Reshaping a nanobody against YALI0E26433p

The starting design is a nanobody of 115 residues that finds no reliable modelled position on its target, the Saccharomycetales protein YALI0E26433p. All structures here are computed rather than measured, as is every judgement that a change strengthens, weakens or preserves binding.

The target sequence is: MPTLHCLADLCLIPIGTGNASVSEYVTDVVRVIKASGLHYVLHSAGTTIEGPWDEVCATIGKAHEALHEKGVVRIQSDIRIGTRTDKDQSPQDKIDAVMRHLSKDEEKK

The starting nanobody sequence is: QLQLVESGGGLVQAGGSMRLSCAASRNIEETAMGWHRQAPGKQRELVAKIPPFFTIYADSVKGRFTISRDNTKNTVYLQMNSLKVEDTAVYYCAAIPGGPRDTYWGQGTQVTVSS

This is the structural model for those sequences.
Amino acid sequence: MPTLHCLADLCLIPIGTGNASVSEYVTDVVRVIKASGLHYVLHSAGTTIEGPWDEVCATIGKAHEALHEKGVVRIQSDIRIGTRTDKDQSPQDKIDAVMRHLSKDEEKK
Amino acid sequence: QLQLVESGGGLVQAGGSMRLSCAASRNIEETAMGWHRQAPGKQRELVAKIPPFFTIYADSVKGRFTISRDNTKNTVYLQMNSLKVEDTAVYYCAAIPGGPRDTYWGQGTQVTVSS
């Protein structure tokens, strides 16, 4: 079975840490995602990760493991995954296409 | 400035084995590394990828090829067994930094499998 190309929005939520700031955990998660070699975009609601399904899911699992190794005992992730088979495009390609269309609209007058 | 130098390619008979090496000019411990190939008239395709925590293989090479790395030597290997004529291609080492950065490529090494 060929590996599906997917785009995943990840919000990884450490539970029961007792620390009001989670910025250190966010850095650890991003380090795992970067090491995967996958394309990703950080944004205010989490991280968008793009690539083959198996690689994306394994990377999310590794992010959980990295935090558990640092003593986080419970983690919940909210994940939205989309796939498509009619195009081979990255999330940045989609954004670039939209911005080109918007720029054409602004060029009137 | 990362440089990748492939070696080990050449001519081999079908059913044979060959090992490719890729020496990196910088530490690769936290970098996903890989091998891609491009046959004449075809697009470059992934053969194997080795991020720090797992390995990934194209379906066409599973069970025959093995990717490995030696981080102390900054070197990535591709052991190719049970070679087929279809494996004939230029093989490229890749360093895949992730995010918006582009992949770094080596110059490529020719692998030719004769029947």

Residues are numbered sequentially along each chain, without an antibody numbering scheme. Every change is made in the binder's variable loops, CDR1 to CDR3.

The first candidate combines T31I in CDR1 with P51T in CDR2. Without a settled starting position, neither old residue has contacts to describe. The candidate outperforms the start in silico and becomes the best design so far, so both changes are carried forward. Binder T51 rests against target S36, while I31 only grazes target A35. Replacing proline may relax the CDR2 backbone, but the two contributions cannot be separated.

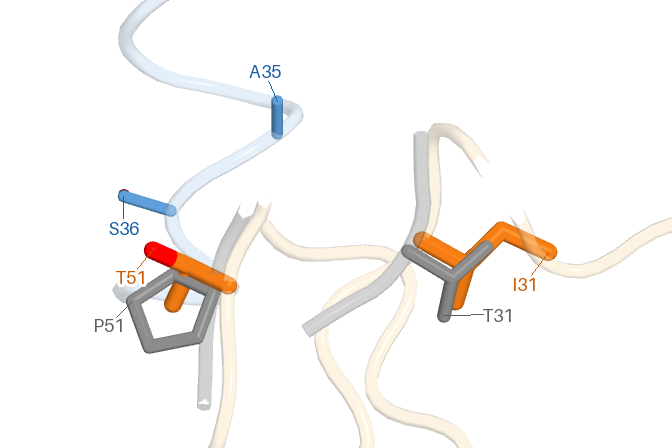
P51T and T31I are shown near target A35 and S36, with old side chains in gray, new ones in orange and target residues in blue. The close-ups each come from a single predicted structure, whose polar contacts are dashed; a bond that most other predictions lack is treated as absent in the text.

The next candidate carries F53L and I96S. Binder F53 in CDR2 lies against the target's helical residues V32, A35 and K62, and I96 in CDR3 covers target G37 in a loop. Computed binding goes down sharply, and the pair is discarded. No dependable placement remains, perhaps because both changes remove nonpolar surface from the interface.

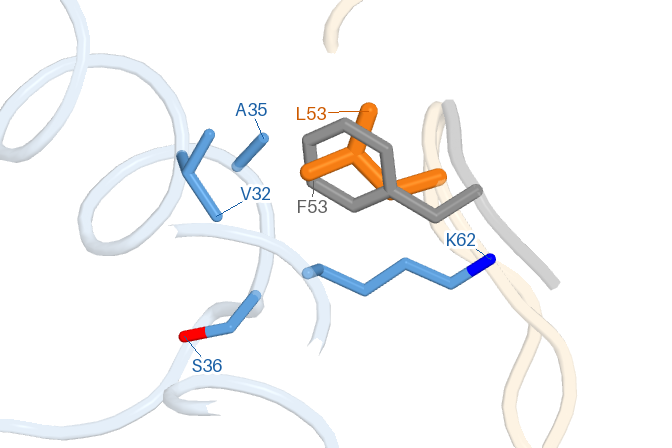
F53L is shown with target V32, A35, S36 and K62.

E30L and R101H alter two peripheral residues: binder E30 brushes target A35, and R101 has no consistent partner. This candidate underperforms badly in silico and is dropped. The nanobody loses its defined position, a result that the sparse original contacts do not explain.

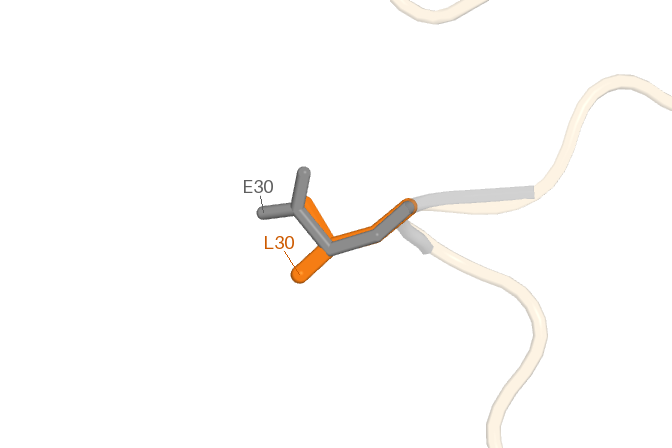
E30L is laid onto the earlier design's pose, with no target residue close enough to draw.

F53Y adds a hydroxyl to the ring lying against target V32, A35 and K62, while P97R replaces a proline that skims target K34. Computed binding is essentially unchanged, and neither change is kept. Y53 retains all the ring's partners, and R97 lightly meets target G37. Preserving the aromatic ring probably preserves the fit.

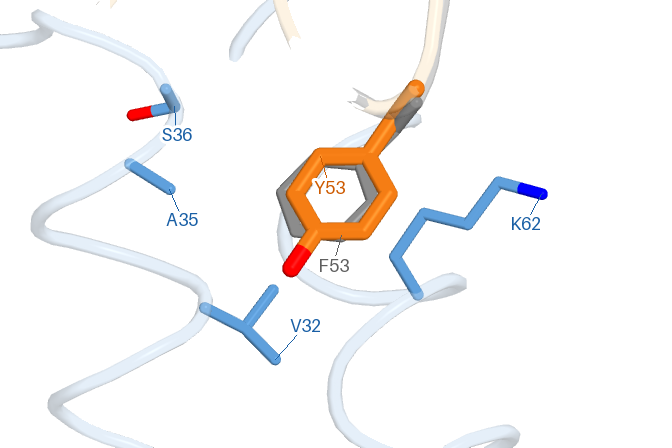
F53Y is shown with target V32, A35, S36 and K62.

I56R and I96Q put polar side chains in place of isoleucines that contact target E55 and G37, respectively. The candidate roughly matches the best design so far in silico and is not adopted. R56 forms a salt bridge with E55 and reaches the target's P52. Q96 has only a faint contact with G37, while binder P100 gains one with target L38. The new charge pair may offset looser packing at position 96.

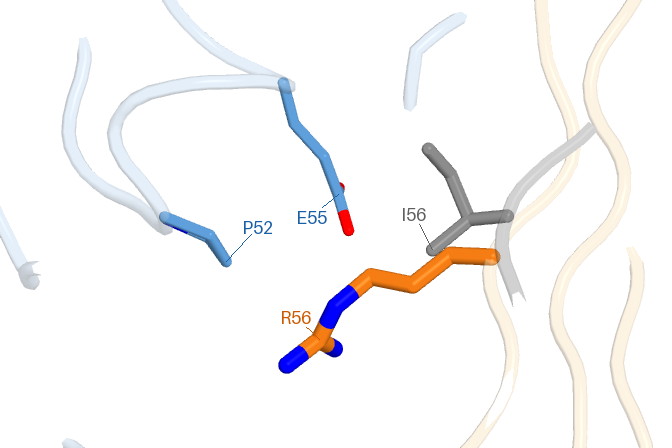
I56R is shown with target P52 and E55.

G99N gives a side chain to a CDR3 glycine whose backbone hydrogen-bonds to the backbone of target L38. Computed binding holds about level, so glycine stays. N99 lies against the target's strand residue Y40 and bonds to its backbone, and binder P100 picks up target L38. One hydrogen bond appears to have been traded for another of similar value.

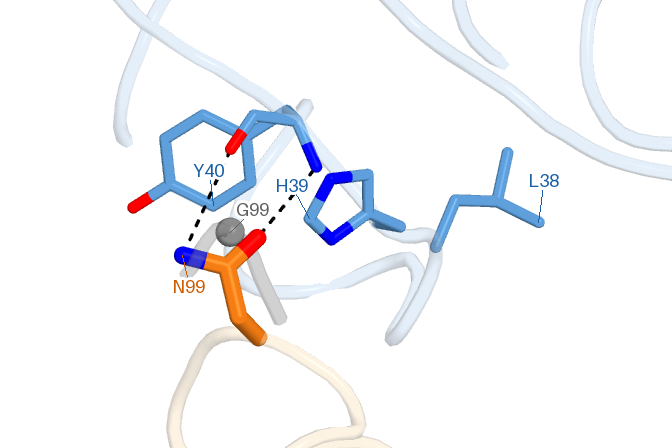
G99N is shown with target L38, H39 and Y40.

T51F and P52T change neighbouring binder residues that sit against target S36 and A35, respectively. The result is a steep fall in computed binding, and both are rejected. No convincing complex is predicted. A phenyl ring may crowd S36, or the loop may depend on the rigidity of its proline at position 52.

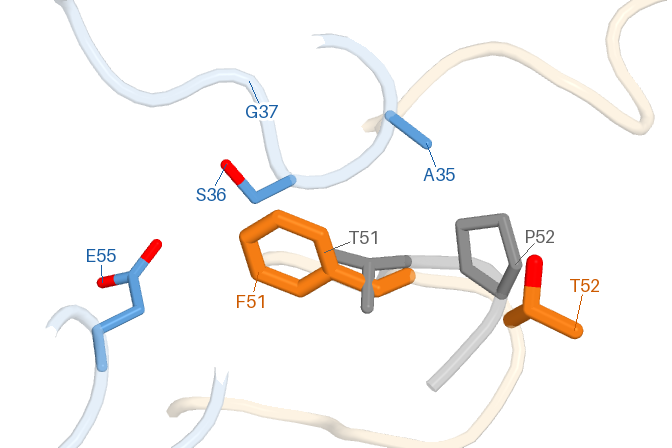
P52T and T51F are laid onto the earlier design's pose beside target A35, S36, G37 and E55.

Another candidate pairs F54Y with G98W. Binder F54 contacts target A58, and G98 passes lightly over target K34, G37, L38 and Y40. It underperforms by a wide margin in silico and is set aside. Its placement becomes uncertain, plausibly because tryptophan cannot fit where glycine approaches the target, although the added hydroxyl at position 54 could also contribute.

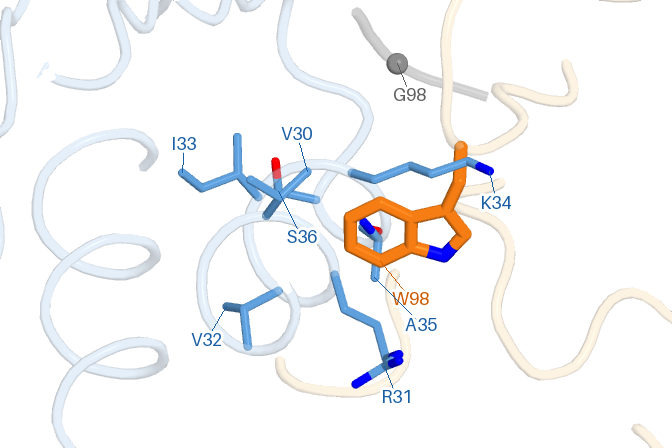
G98W is laid onto the earlier design's pose beside target residues V30 through S36.

K49P is then combined with F53Y. Binder K49 hydrogen-bonds to the backbone of target S36 and forms a salt bridge with target E55, while F53 meets target V32, A35 and K62. Computed binding goes down greatly, and the pair is not retained. The nanobody no longer settles on the target. Since F53Y is tolerated alongside P97R, suspicion falls on the new proline, which can supply neither of lysine's polar interactions and may distort the backbone.

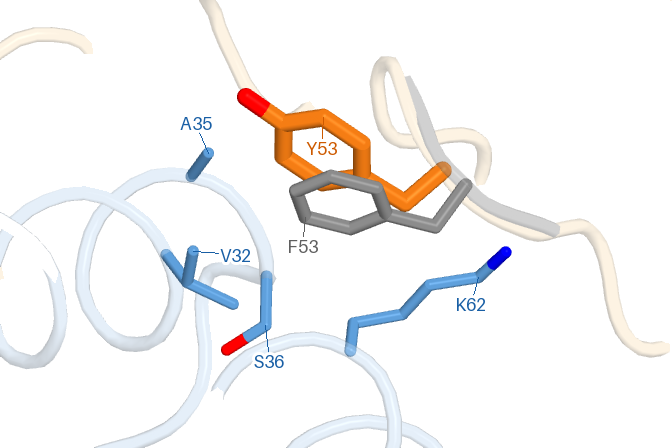
F53Y is laid onto the earlier design's pose beside target V32, A35, S36 and K62.

I56T, made alone, replaces the isoleucine resting against target E55. Computed binding goes up, and T56 joins I31 and T51 in the best design so far. Threonine rests against the same glutamate, so the contacts alone do not explain the gain. A small polar side chain may suit this carboxylate better than a hydrocarbon, without the flexibility of the arginine tried earlier.

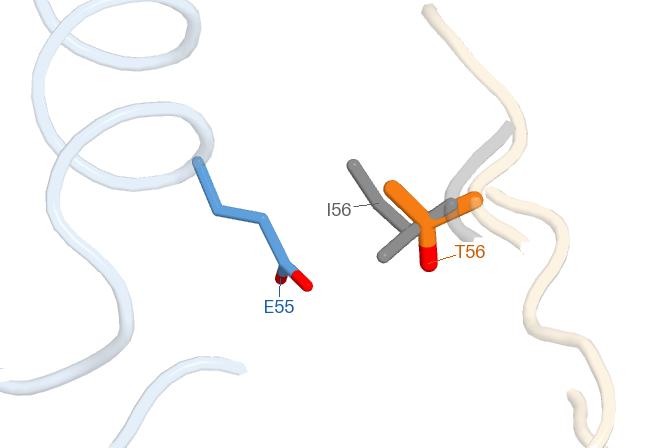
I56T is shown with target E55.

K49R exchanges one positive side chain for another at the position linking the backbone of target S36 to target E55. The candidate underperforms in silico, and lysine remains. Arginine makes both the hydrogen bond and the salt bridge, so no missing interaction accounts for the decline. Its broader guanidinium group may fit less comfortably between the two partners.

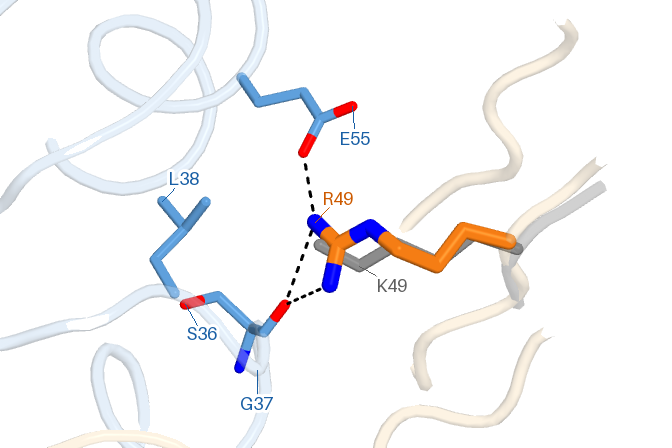
K49R is shown with target S36, G37, L38 and E55.

E30I and G98Q affect residues with only glancing contacts, binder E30 with target A35 and G98 with target G37, L38 and Y40. A large drop in computed binding follows, and neither is carried forward. No trustworthy arrangement emerges. Position 98 may need glycine's small size or backbone freedom, though this is also the second setback involving a nonpolar replacement for E30.

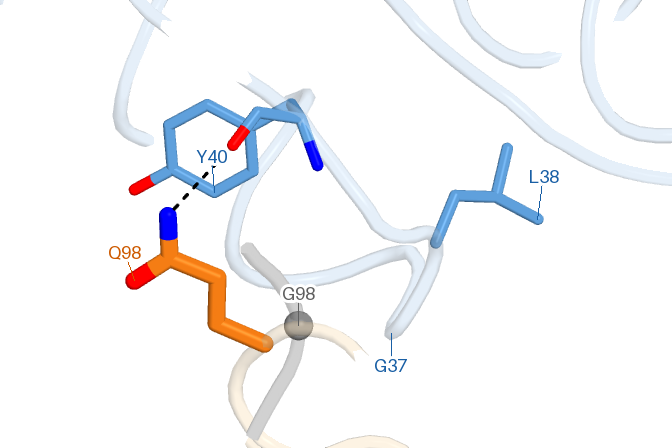
G98Q is shown with target G37, L38 and Y40.

F53Q replaces the ring beside target V32, A35 and K62, and G99Y replaces a glycine whose backbone now hydrogen-bonds to target L38 and H39. In silico, this candidate falls far short of the best design so far and is discarded. It has no clear position on the target. Lost aromatic packing and added bulk in CDR3 are both plausible causes.

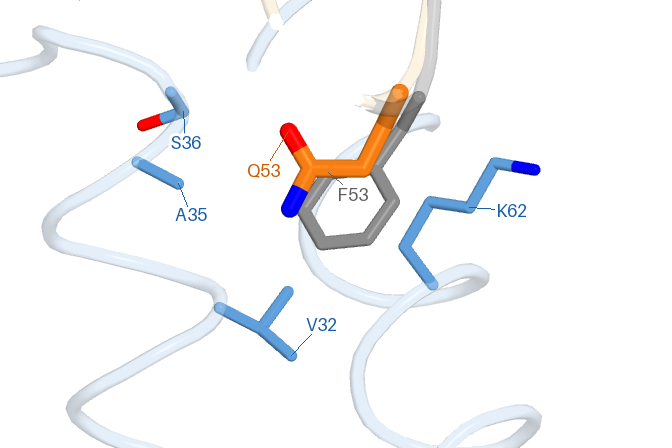
F53Q is shown with target V32, A35, S36 and K62.

F54S comes together with R101Y. Binder F54 lies across target E55 and A58, while R101 sits near the similarly charged target K34. Computed binding goes down heavily, and both changes are dropped. The modelled complex is no longer reliable. Any relief of charge repulsion may be outweighed by losing the ring at position 54, although R101 could have a role that its contacts do not reveal.

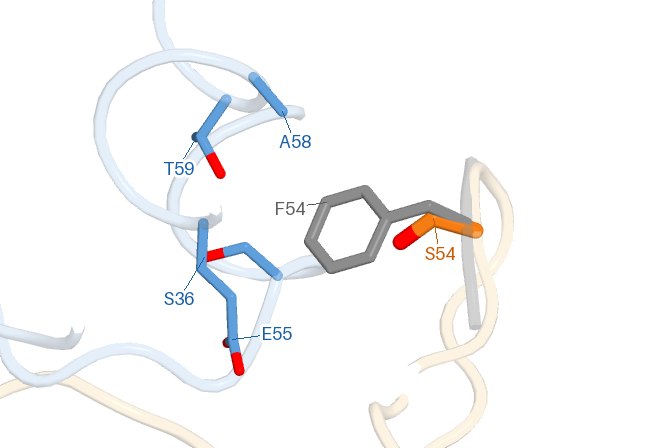
F54S is laid onto the earlier design's pose beside target S36, E55, A58 and T59.

T51Y enlarges the residue against target S36, while F54I removes the ring against target E55 and A58. The pair underperforms severely in silico and is rejected. The binder cannot be placed with confidence. As with T51F, an aromatic residue may overfill position 51, and branched isoleucine may also be a poor substitute for a flat ring.

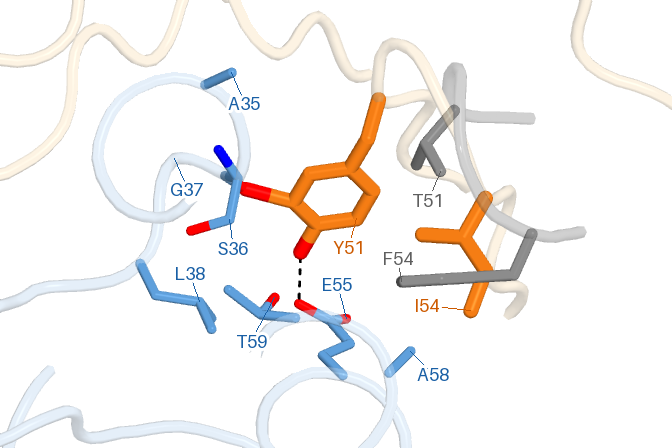
T51Y and F54I are shown with target A35, S36, G37, L38, E55, A58 and T59.

T51A shortens the residue against target S36, while G99N again replaces the glycine bonded to target L38 and H39. Computed binding goes up by a large margin, and both changes enter the best design so far. A51 still contacts S36, and N99 rests on target Y40 and hydrogen-bonds to its backbone. Binder F53 leaves target A35 and gains target S36, A58 and T59. Alanine may let CDR2 settle more closely against the helices. G99N alone is neutral in an earlier design, but T51A is never tested alone, so the gain may depend on the combination.

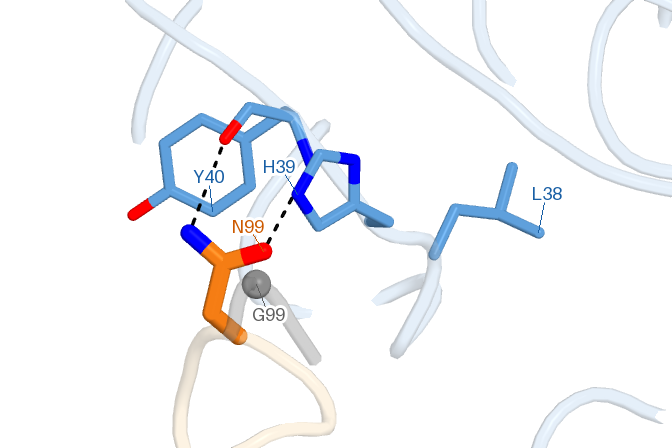
G99N is shown with target L38, H39 and Y40.

G98L and P100D flank the new asparagine. Binder G98 skims target K34, G37, L38 and Y40, and P100 lies against target G37, L38 and H39. This candidate greatly underperforms in silico and is not kept. It lacks a well-defined bound position. Leucine may crowd the target, while aspartate removes proline's rigidity and puts a charge where a nonpolar ring fitted.

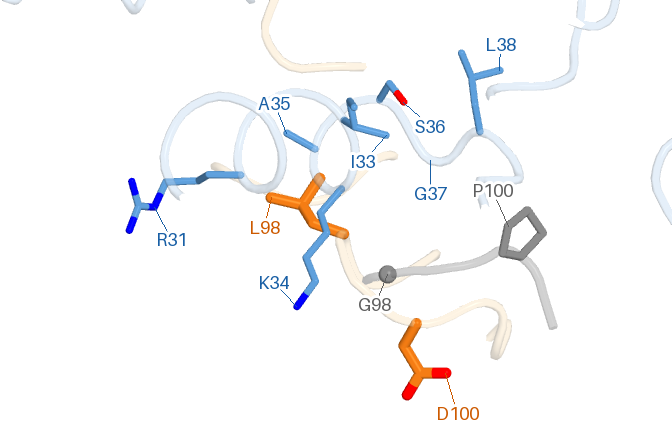
P100D and G98L are laid onto the earlier design's pose beside target R31 and I33 through L38.

The best design overall carries T31I, P51A, I56T and G99N, having reached alanine at position 51 by way of threonine. It far outperforms the start in silico, and its interface is predicted with confidence.

Its sequence is: QLQLVESGGGLVQAGGSMRLSCAASRNIEEIAMGWHRQAPGKQRELVAKIAPFFTTYADSVKGRFTISRDNTKNTVYLQMNSLKVEDTAVYYCAAIPGNPRDTYWGQGTQVTVSS

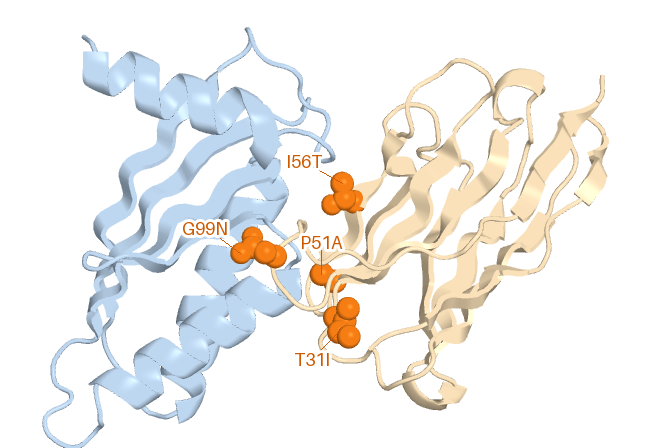
The whole final complex is shown with the target in pale blue, the binder in pale orange and the side chains that differ from the start as orange spheres.

Against this target, the predictions favor a binder whose CDR2 covers the helical surface while CDR3 follows the adjoining loop and strand. In CDR2, position 49 is best served by lysine, which links the backbone of target S36 to target E55 and is preferred even to arginine. Position 51 appears to need a small side chain against S36, next to a proline that contacts target A35. The aromatic rings at 53 and 54 provide broad packing, together covering target V32, S36, E55, A58, T59 and K62, and tyrosine seems acceptable at 53. Threonine is favored over isoleucine at 56 and hydrogen-bonds to target E55 in the final model.

In CDR3, the favored arrangement has isoleucine at 96 over target G37, glycine at 98, asparagine at 99 bonded to the backbone of target Y40, and proline at 100 against target G37, L38 and H39. The predictions argue against bulk at 51 or 98, loss of either CDR2 aromatic ring, proline at 49, and replacement of the prolines at 52 and 100. Changes to binder E30 and R101 also warrant caution, despite their slight contact with the target. All these warnings come from paired changes, so they mark likely risks without establishing the cost of any one substitution.